Designing a nanobody against a DUF3471 domain

How does a binder grip a surface where methionines and prolines lie among long, charged side chains? The oily groups reward close cover, while the charged ones need a partner or access to water. That is the problem posed by this site on a DUF3471 domain-containing protein from Pontibacter aydingkolensis. All structures here are predictions, and each effect on binding is judged from their computed interface scores, with nothing measured.

The target: MRTNATQLARYAGEYQVAPKMSFIVKVNGSQLFVEAPGQDKFEVFPEAEDKLFVKVAPAQVTFEKDENGQIAKMNLHHGGRAMPAKKIN

The starting nanobody: QVKLQQSGGGLVQPGGSLRLSCAASESFSSFNLMGWYRQAPGNQRELVATILLDDFKIYADSVKGRFTISRDNAKNTVYLQMNNLEPGDTAVYYCNLVLFGPDGGSTEYWGQGTQVTVSS

Co-folded model of the target and the binder:
Amino acid sequence: MRTNATQLARYAGEYQVAPKMSFIVKVNGSQLFVEAPGQDKFEVFPEAEDKLFVKVAPAQVTFEKDENGQIAKMNLHHGGRAMPAKKIN
Amino acid sequence: QVKLQQSGGGLVQPGGSLRLSCAASESFSSFNLMGWYRQAPGNQRELVATILLDDFKIYADSVKGRFTISRDNAKNTVYLQMNNLEPGDTAVYYCNLVLFGPDGGSTEYWGQGTQVTVSS
């Protein structure tokens, strides 16, 4: 798997899971963070292309691309279930 | 078609408490989110609280520590316990359900709304 700051920056953005409720994905150097409203941010670490994991919990984040290769959606995986969030910026 | 029936609400003095309830007309085996939104006159509807993955709870900063969302899956019901109410909490409160489909799509349902008024 190849991941660098430029690749990580493509994931940055706002991902809406419900009306007026979004996860914010931010890059800080070679680190990627996910922020939920009212929660502390958590760091995610590359596992495979477009797949990242959380070290402190049994959770993963995946990103999906549209027909043009642009990141369009994030999925938060936990407990065998996935919660899709649509990129809106 | 899923219906969300809200109950609770009303008039309360500052510092008081209220509990809102919202019952869905059917049970769901599919992945879903339930939550509470509010809208004061002249404002946009805003998120108050939502419950993710059955146990994970998210609150707006303005209500954190005062409001508690909970869910009873056997009754298909979500609750909002509101403590230490302030005049700024005055709004119509709406229950929301988001159902996630197998194709990655989602469908939103809204309750009818209930008025919460906090006045001295």

Numbering runs sequentially along each chain, without an antibody scheme. Every swap is in the binder, and each candidate is built from, and compared with, the running best. At the start, the binder's framework meets target P19, K20 and M21, while its CDR loops cover target M83 and its neighbours.

1. What follows from N32A in CDR1 with L52I and I58M in CDR2? Computed binding goes down. Binder L52 had rested against target M21, F23 and M83, and I58 against target P37 and Q39, while N32 had no stable partner. Reshaping two nonpolar contacts at once may spoil the fit, but the model cannot place this candidate reliably enough to tell.

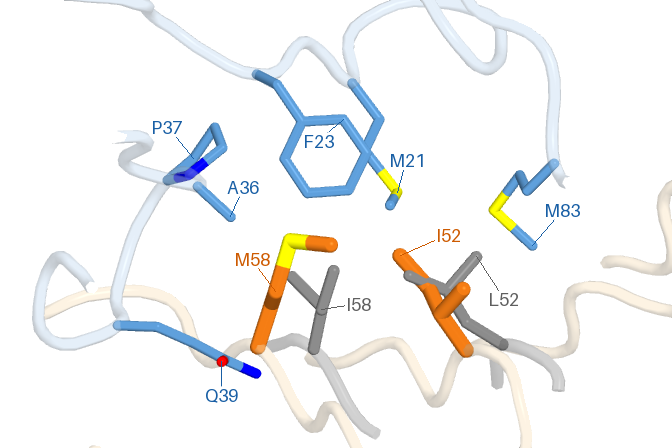
I58M and L52I near target M21, F23, P37, Q39 and M83, with old side chains gray, new ones orange and target residues blue. The close-ups each come from a single predicted structure, whose polar contacts are dashed; a bond that most other predictions lack is treated as absent in the text.

2. How about L53I and Y59W in CDR2, with G104R in CDR3? Predicted affinity is about the same. The new arginine forms a salt bridge with target E64, lies against N75 and P84, and makes a backbone hydrogen bond to K73. But binder I53 gives up target H78, L52 loses target M21, and W59 only grazes the surface. Gains and losses may cancel, and the start remains the running best.

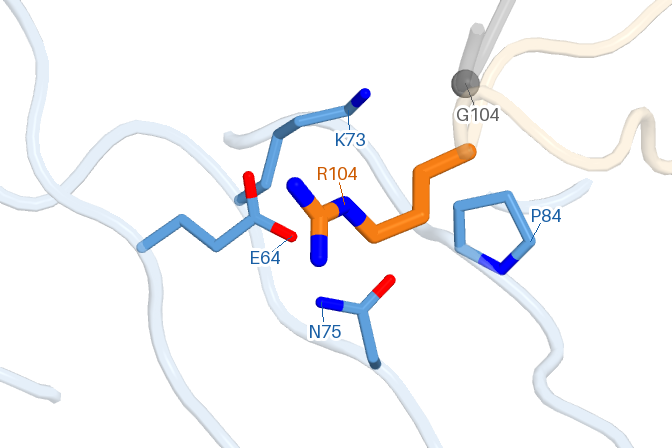
G104R with target E64, K73, N75 and P84.

3. Suppose we combine L33E, I58L, Y59F and G104L? The result is a large predicted loss, with no trustworthy pose. Binder L33 in CDR1 had covered target M83, and burying a carboxylate against methionine would be costly. That is a plausible cause, though the other swaps cannot be cleared.

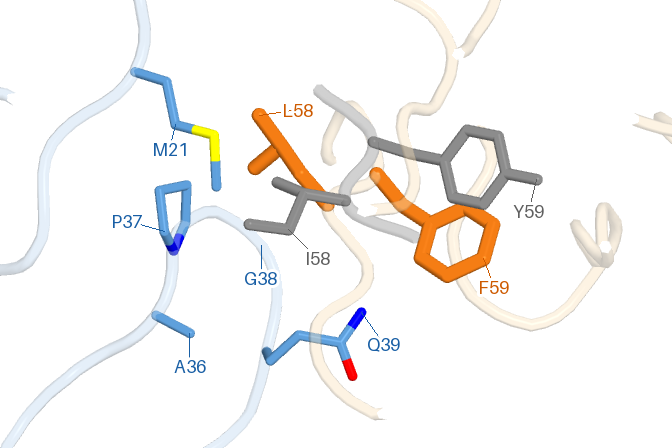
I58L and Y59F near target M21, P37, G38 and Q39.

4. What do F31W, T50N and G104D do? Computed binding hardly moves, and the swaps are not kept. In CDR1, W31 retains target R81 and M83 but loses A82. In CDR2, N50 meets target M21 as threonine did, while D104 finds no partner. The salt bridge from binder D54 to target R81 also disappears, which suggests that it is dispensable.

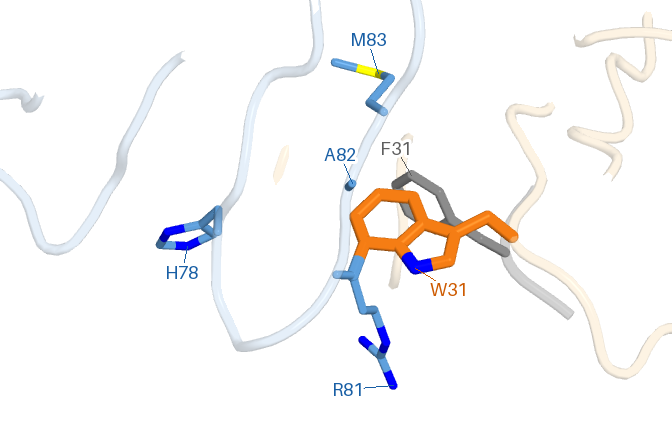
F31W beside target H78, R81, A82 and M83.

5. And L33F with L53I and Y59G? This candidate is less likely to bind, by the model, and its placement is uncertain. A ring at binder position 33 could crowd target M83, and glycine could loosen CDR2, although Y59 had only brushed the target. Both explanations are conjecture.

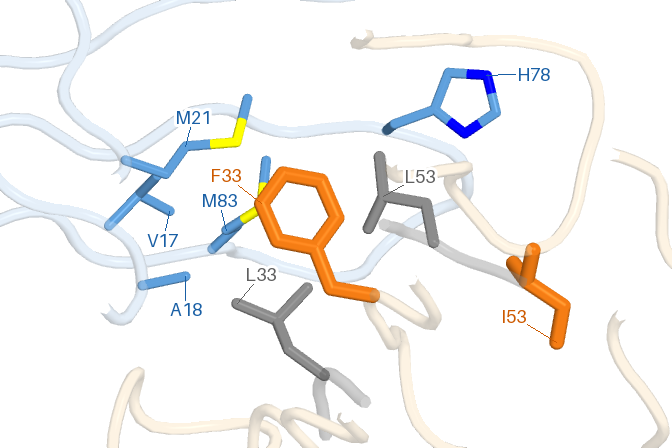
L33F and L53I near target V17, M21, H78 and M83.

6. Where do S30G, L33I and V98R take us? Predicted affinity is lower, and no dependable pose emerges. Binder S30 had no lasting contact, L33 met target M83, and V98 in CDR3 sat against target A18. A long, charged arginine seems ill suited to facing that small methyl group, but its effect is not isolated.

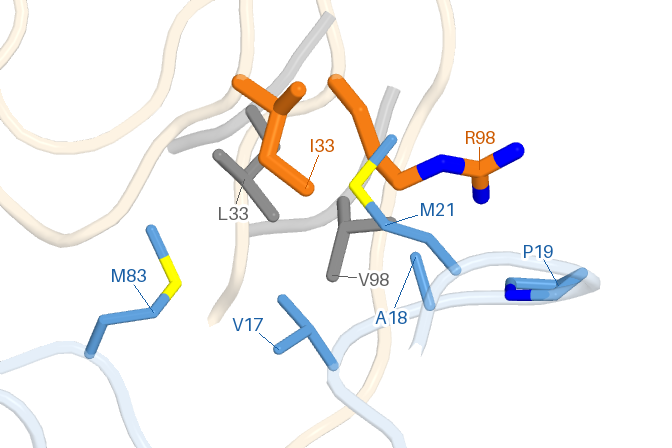
L33I and V98R near target V17, A18, P19 and M83.

7. What if L33I and L52I come with D54K and T107D? By the score it is roughly a tie, so the start stays. Binder I33 trades target M83 for V17, A18 and M21, while L53 moves from target H78 onto M83. Binder I52 keeps only target M21, K54 forfeits the salt bridge to target R81, and D107 makes no lasting contact. The nonpolar cover appears redistributed with little net effect.

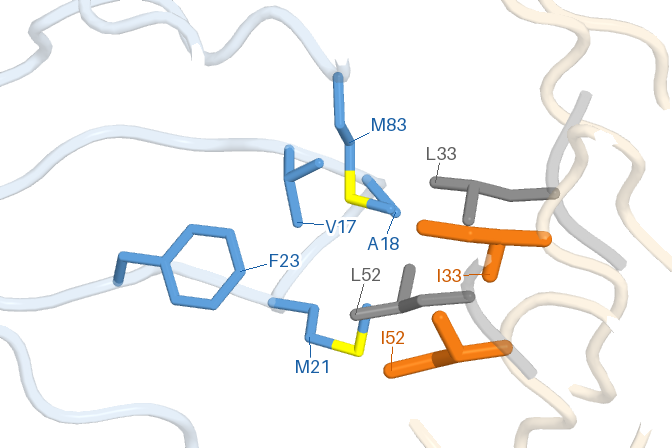
L33I and L52I with target V17, A18, M21, F23 and M83.

8. How does the set F31L, L53Y, F56E and N96G fare? Computed binding goes down sharply. It removes the binder ring that covered target R81, A82 and M83 and another that lay on Q39, and enlarges the residue facing target H78. Lost aromatic packing may matter, but without a credible pose we cannot assign blame.

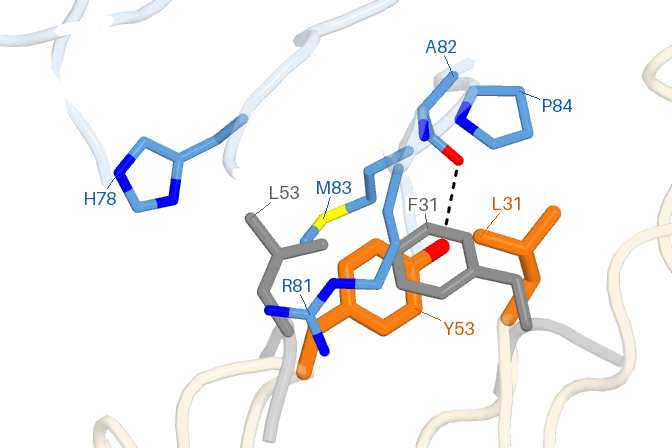
L53Y and F31L near target H78, R81, A82 and M83.

9. What comes of S29D, F31Y and L33I, all in CDR1? They bring a predicted gain, and all three enter the running best. Binder I33 spans target V17 and M83, Y31 keeps a ring on target R81 and M83, and D29 has no steady partner. Elsewhere, binder F56 reaches target F23 and N96 settles on P19. Broader packing may explain the gain, though no single swap can claim it.

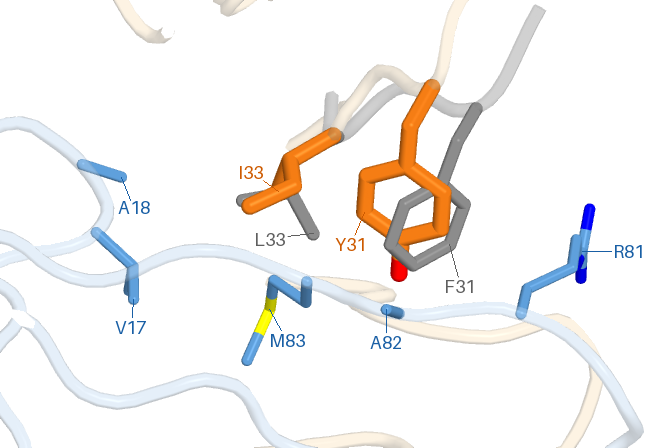
F31Y and L33I with target V17, R81, A82 and M83.

10. Now what about Y31K, I33L and I58L? The candidate is inferior by the score. Binder L33 and L58 keep their predecessors' contacts, but K31 merely brushes target A82, and F56 leaves target F23. The lysine is the natural suspect, since it replaces a ring lying on target R81 with a like charge.

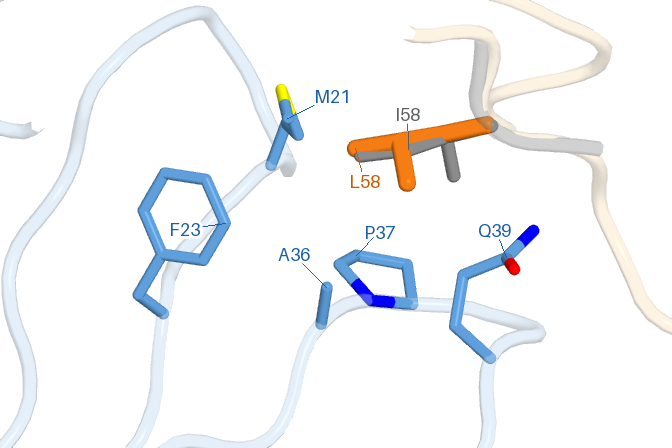
I58L near target M21, A36 and Q39.

11. What happens with Y31F, L53Q and E108D? Predicted affinity is lower. Binder F31 holds target M83 but not R81, and polar Q53 abandons both, where leucine had covered them. In CDR3, D108 still meets target P19. Contacts with target K20 and F23 also lapse, so the cost may be spread across the interface.

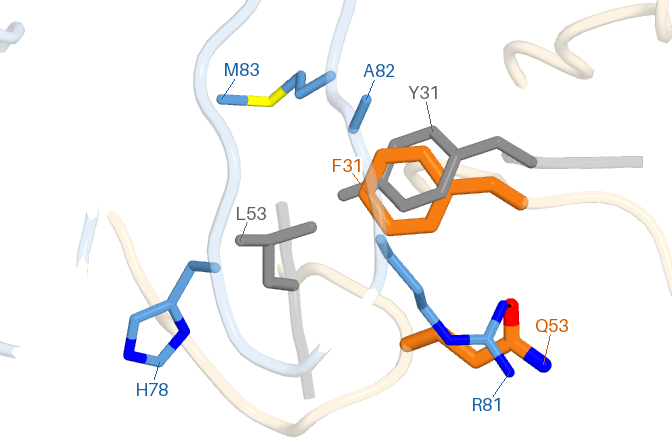
Y31F and L53Q near target H78, R81 and M83.

12. And if Y31F comes with I33L and E108P? Computed binding goes down. Binder F31 now only skims target R81, and both P108 and N96 lose hold of target P19. Binder L33 adds target A18, but that apparently does not compensate for thinner cover at both ends of the site.

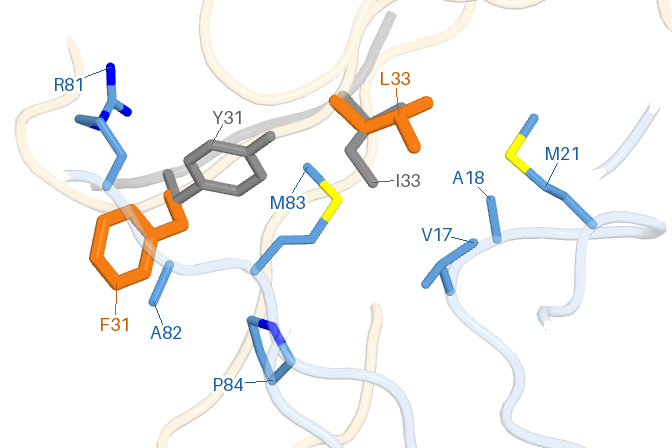
I33L and Y31F near target V17, A18, R81 and M83.

13. What do we get from T50A, D54K and F56S in CDR2, plus G104L? A large predicted gain, and all four are carried forward. The pose shifts, with binder L104 lying on target N75 and making a backbone hydrogen bond to K73. Binder A50 only grazes target M21, S56 leaves F23, and K54 drops the salt bridge to target R81, which binder D29 takes over. Binder Y31 adds target A82, and I33 exchanges M83 for M21. Smaller CDR2 side chains may let the nanobody settle differently, but the credit belongs to the group.

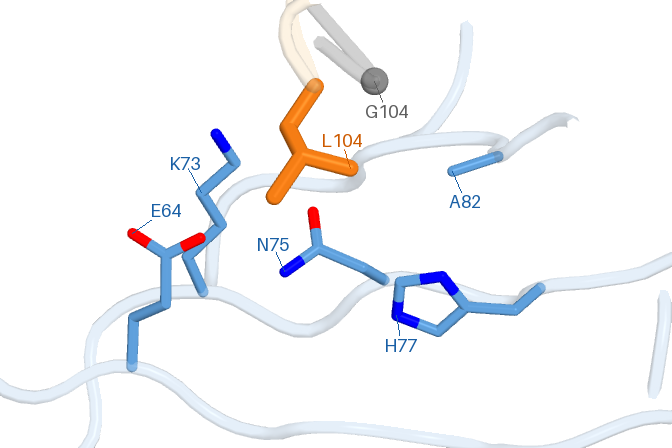
G104L near target E64, K73 and N75, with the old binder laid onto the new pose.

14. How do L52I, D55N and G105R compare? This candidate is more likely to bind, by the model, and becomes the running best. Binder I52 meets target M21 and P37 just as leucine did, N55 has no stable partner, and R105 only brushes target P84. The contacts do not explain the improvement.

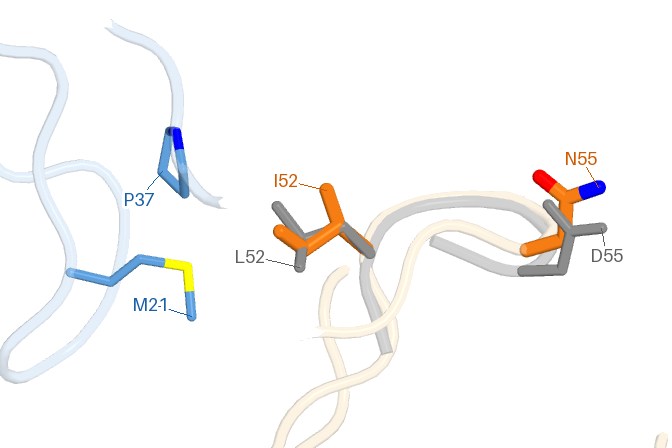
L52I and D55N, shown with target M21 and P37.

15. What is the effect of I52F, L104G and E108D? Predicted affinity is much lower. Binder F52 adds target F23 and M83, but the pose shifts, G104 loses target K73 and N75, and D108 leaves P19. Binder I33 and Y37 also lose packing on target A18 and K20. Extra contacts at one position can come with a poorer fit overall.

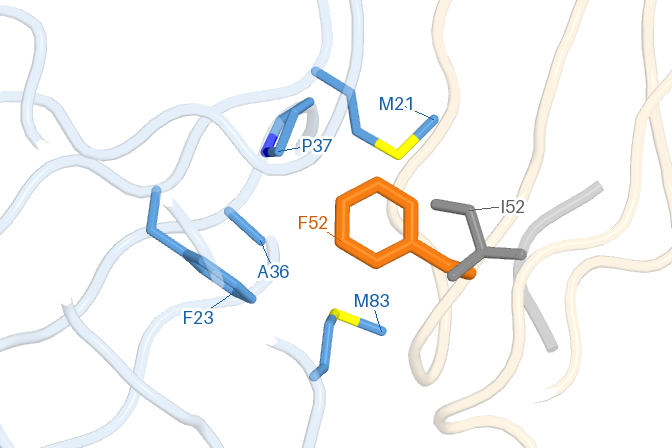
I52F with target M21, F23, P37 and M83.

16. Where do D29G, S106W and E108D lead? To a large predicted loss. In CDR3, W106 spreads over target Q16 through P19 and hydrogen bonds to the backbone of Q16. Yet G29 cannot keep the salt bridge to target R81, and D108 scarcely reaches P19. The pose moves and binder Y31 leaves target M83, so the new patch may come at the expense of established ones.

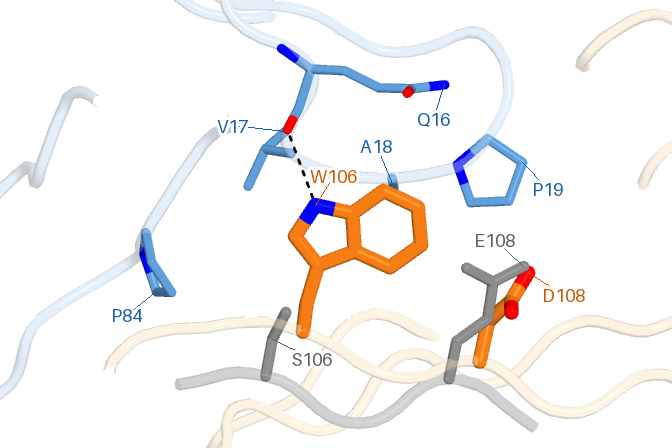
S106W and E108D near target Q16, V17, A18 and P19.

17. What about Y31F, N32A, I58M and L104G? The candidate is inferior by the score. Binder F31 extends to target L76 and H78, M58 adds target K20, and A32 grazes M83. Against that, G104 gives up target K73 and N75, and framework Q44 loses its hydrogen bond to target K20. Those losses seem to outweigh the added packing.

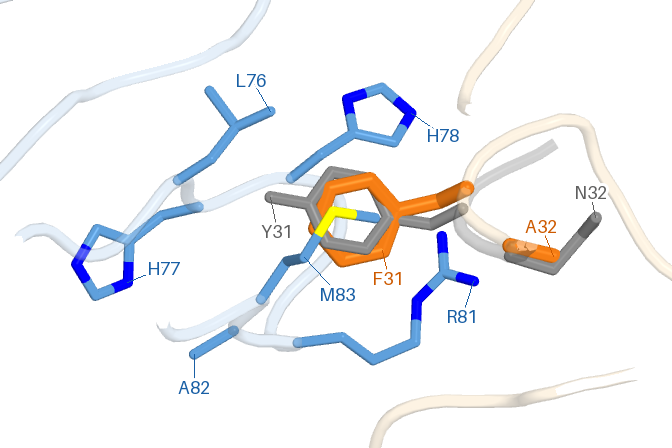
Y31F and N32A near target L76, H78, R81 and M83, with the old binder laid onto the new pose.

18. And Y31F with A50T, N55D and L104G? Computed binding goes down steeply. Binder F31 again reaches target L76 and H78, T50 presses on M21, and D55 brushes Q39. In the shifted pose, G104 lacks leucine's contacts, I33 leaves target V17 and A18, and Y37 loses its hydrogen bond to the backbone of target P19. The binder may be trading away its grip on that stretch.

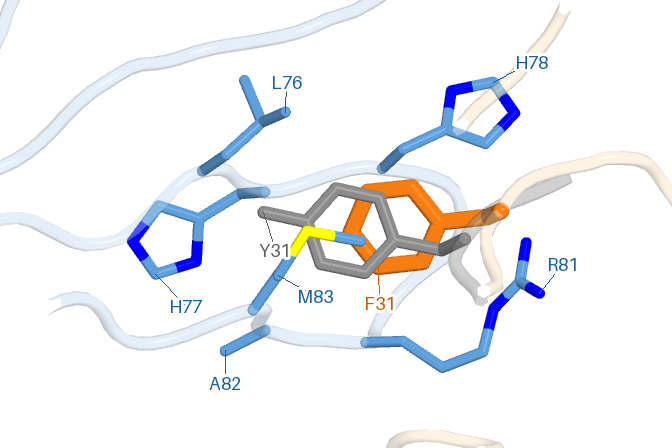
Y31F near target L76, H78, R81 and M83, with the old binder laid onto the new pose.

19. What do D29S, Y31F and R105G yield? A predicted loss. Binder F31 and G105 meet the same residues as before, but S29 loses the salt bridge to target R81. Binder F100 also loses its backbone hydrogen bond to that arginine, and I33 slips from target A18. A weaker hold on target R81 is a reasonable inference.

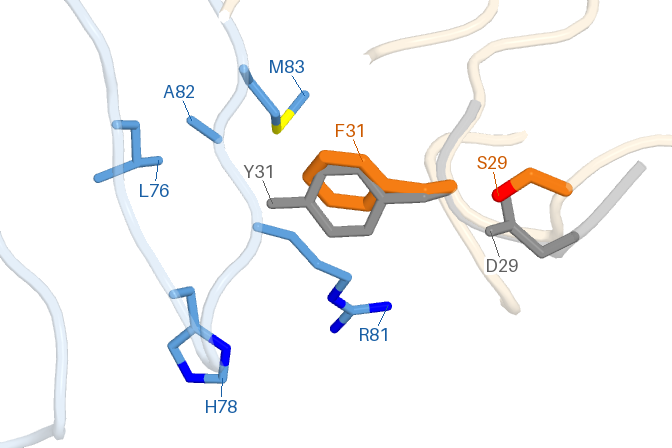
Y31F and D29S near target R81, A82 and M83.

The best design overall is candidate 14, with a confidently modelled interface and predicted binding far above the start. It carries S29D, F31Y, L33I, T50A, L52I, D54K, D55N, F56S, G104L and G105R.

Its sequence: QVKLQQSGGGLVQPGGSLRLSCAASESFDSYNIMGWYRQAPGNQRELVAAIILKNSKIYADSVKGRFTISRDNAKNTVYLQMNNLEPGDTAVYYCNLVLFGPDLRSTEYWGQGTQVTVSS

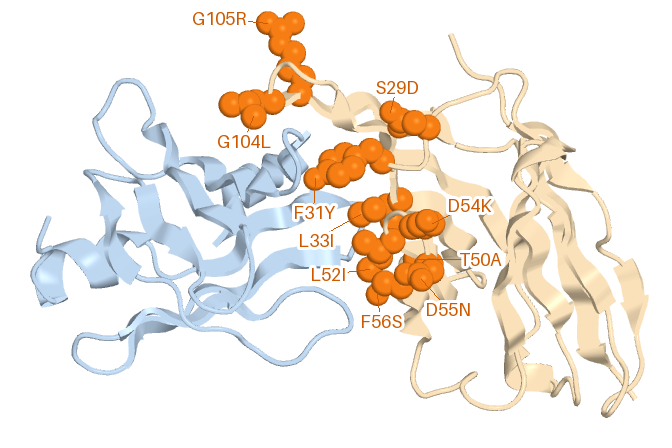
The whole final complex, with the target pale blue, the binder pale orange and side chains that differ from the start as orange spheres.

So what does this target want? The predictions favor aliphatic cover for target V17, A18 and M21, supplied by binder I33, L47, I52, I58 and V98. They keep binder Y37, N96, E108 and W110 around target P19, with Q44 hydrogen bonded to target K20. Target M83 takes nonpolar packing from binder Y31, L53 and F100, while target R81 pairs with an acid at binder position 29 and lies against the Y31 ring. They also favor leucine at binder position 104, against target N75, in combination with small residues at 50 and 56.

The predictions discourage charge at binder positions 31, 33 and 98, phenylalanine at 33 or 52, replacing Y31 or E108, and returning L104 to glycine. Because swaps always came in groups, these are tendencies. Above all, the predictions favor holding both the P19 and R81 regions of the target over adding a bulky contact that displaces either.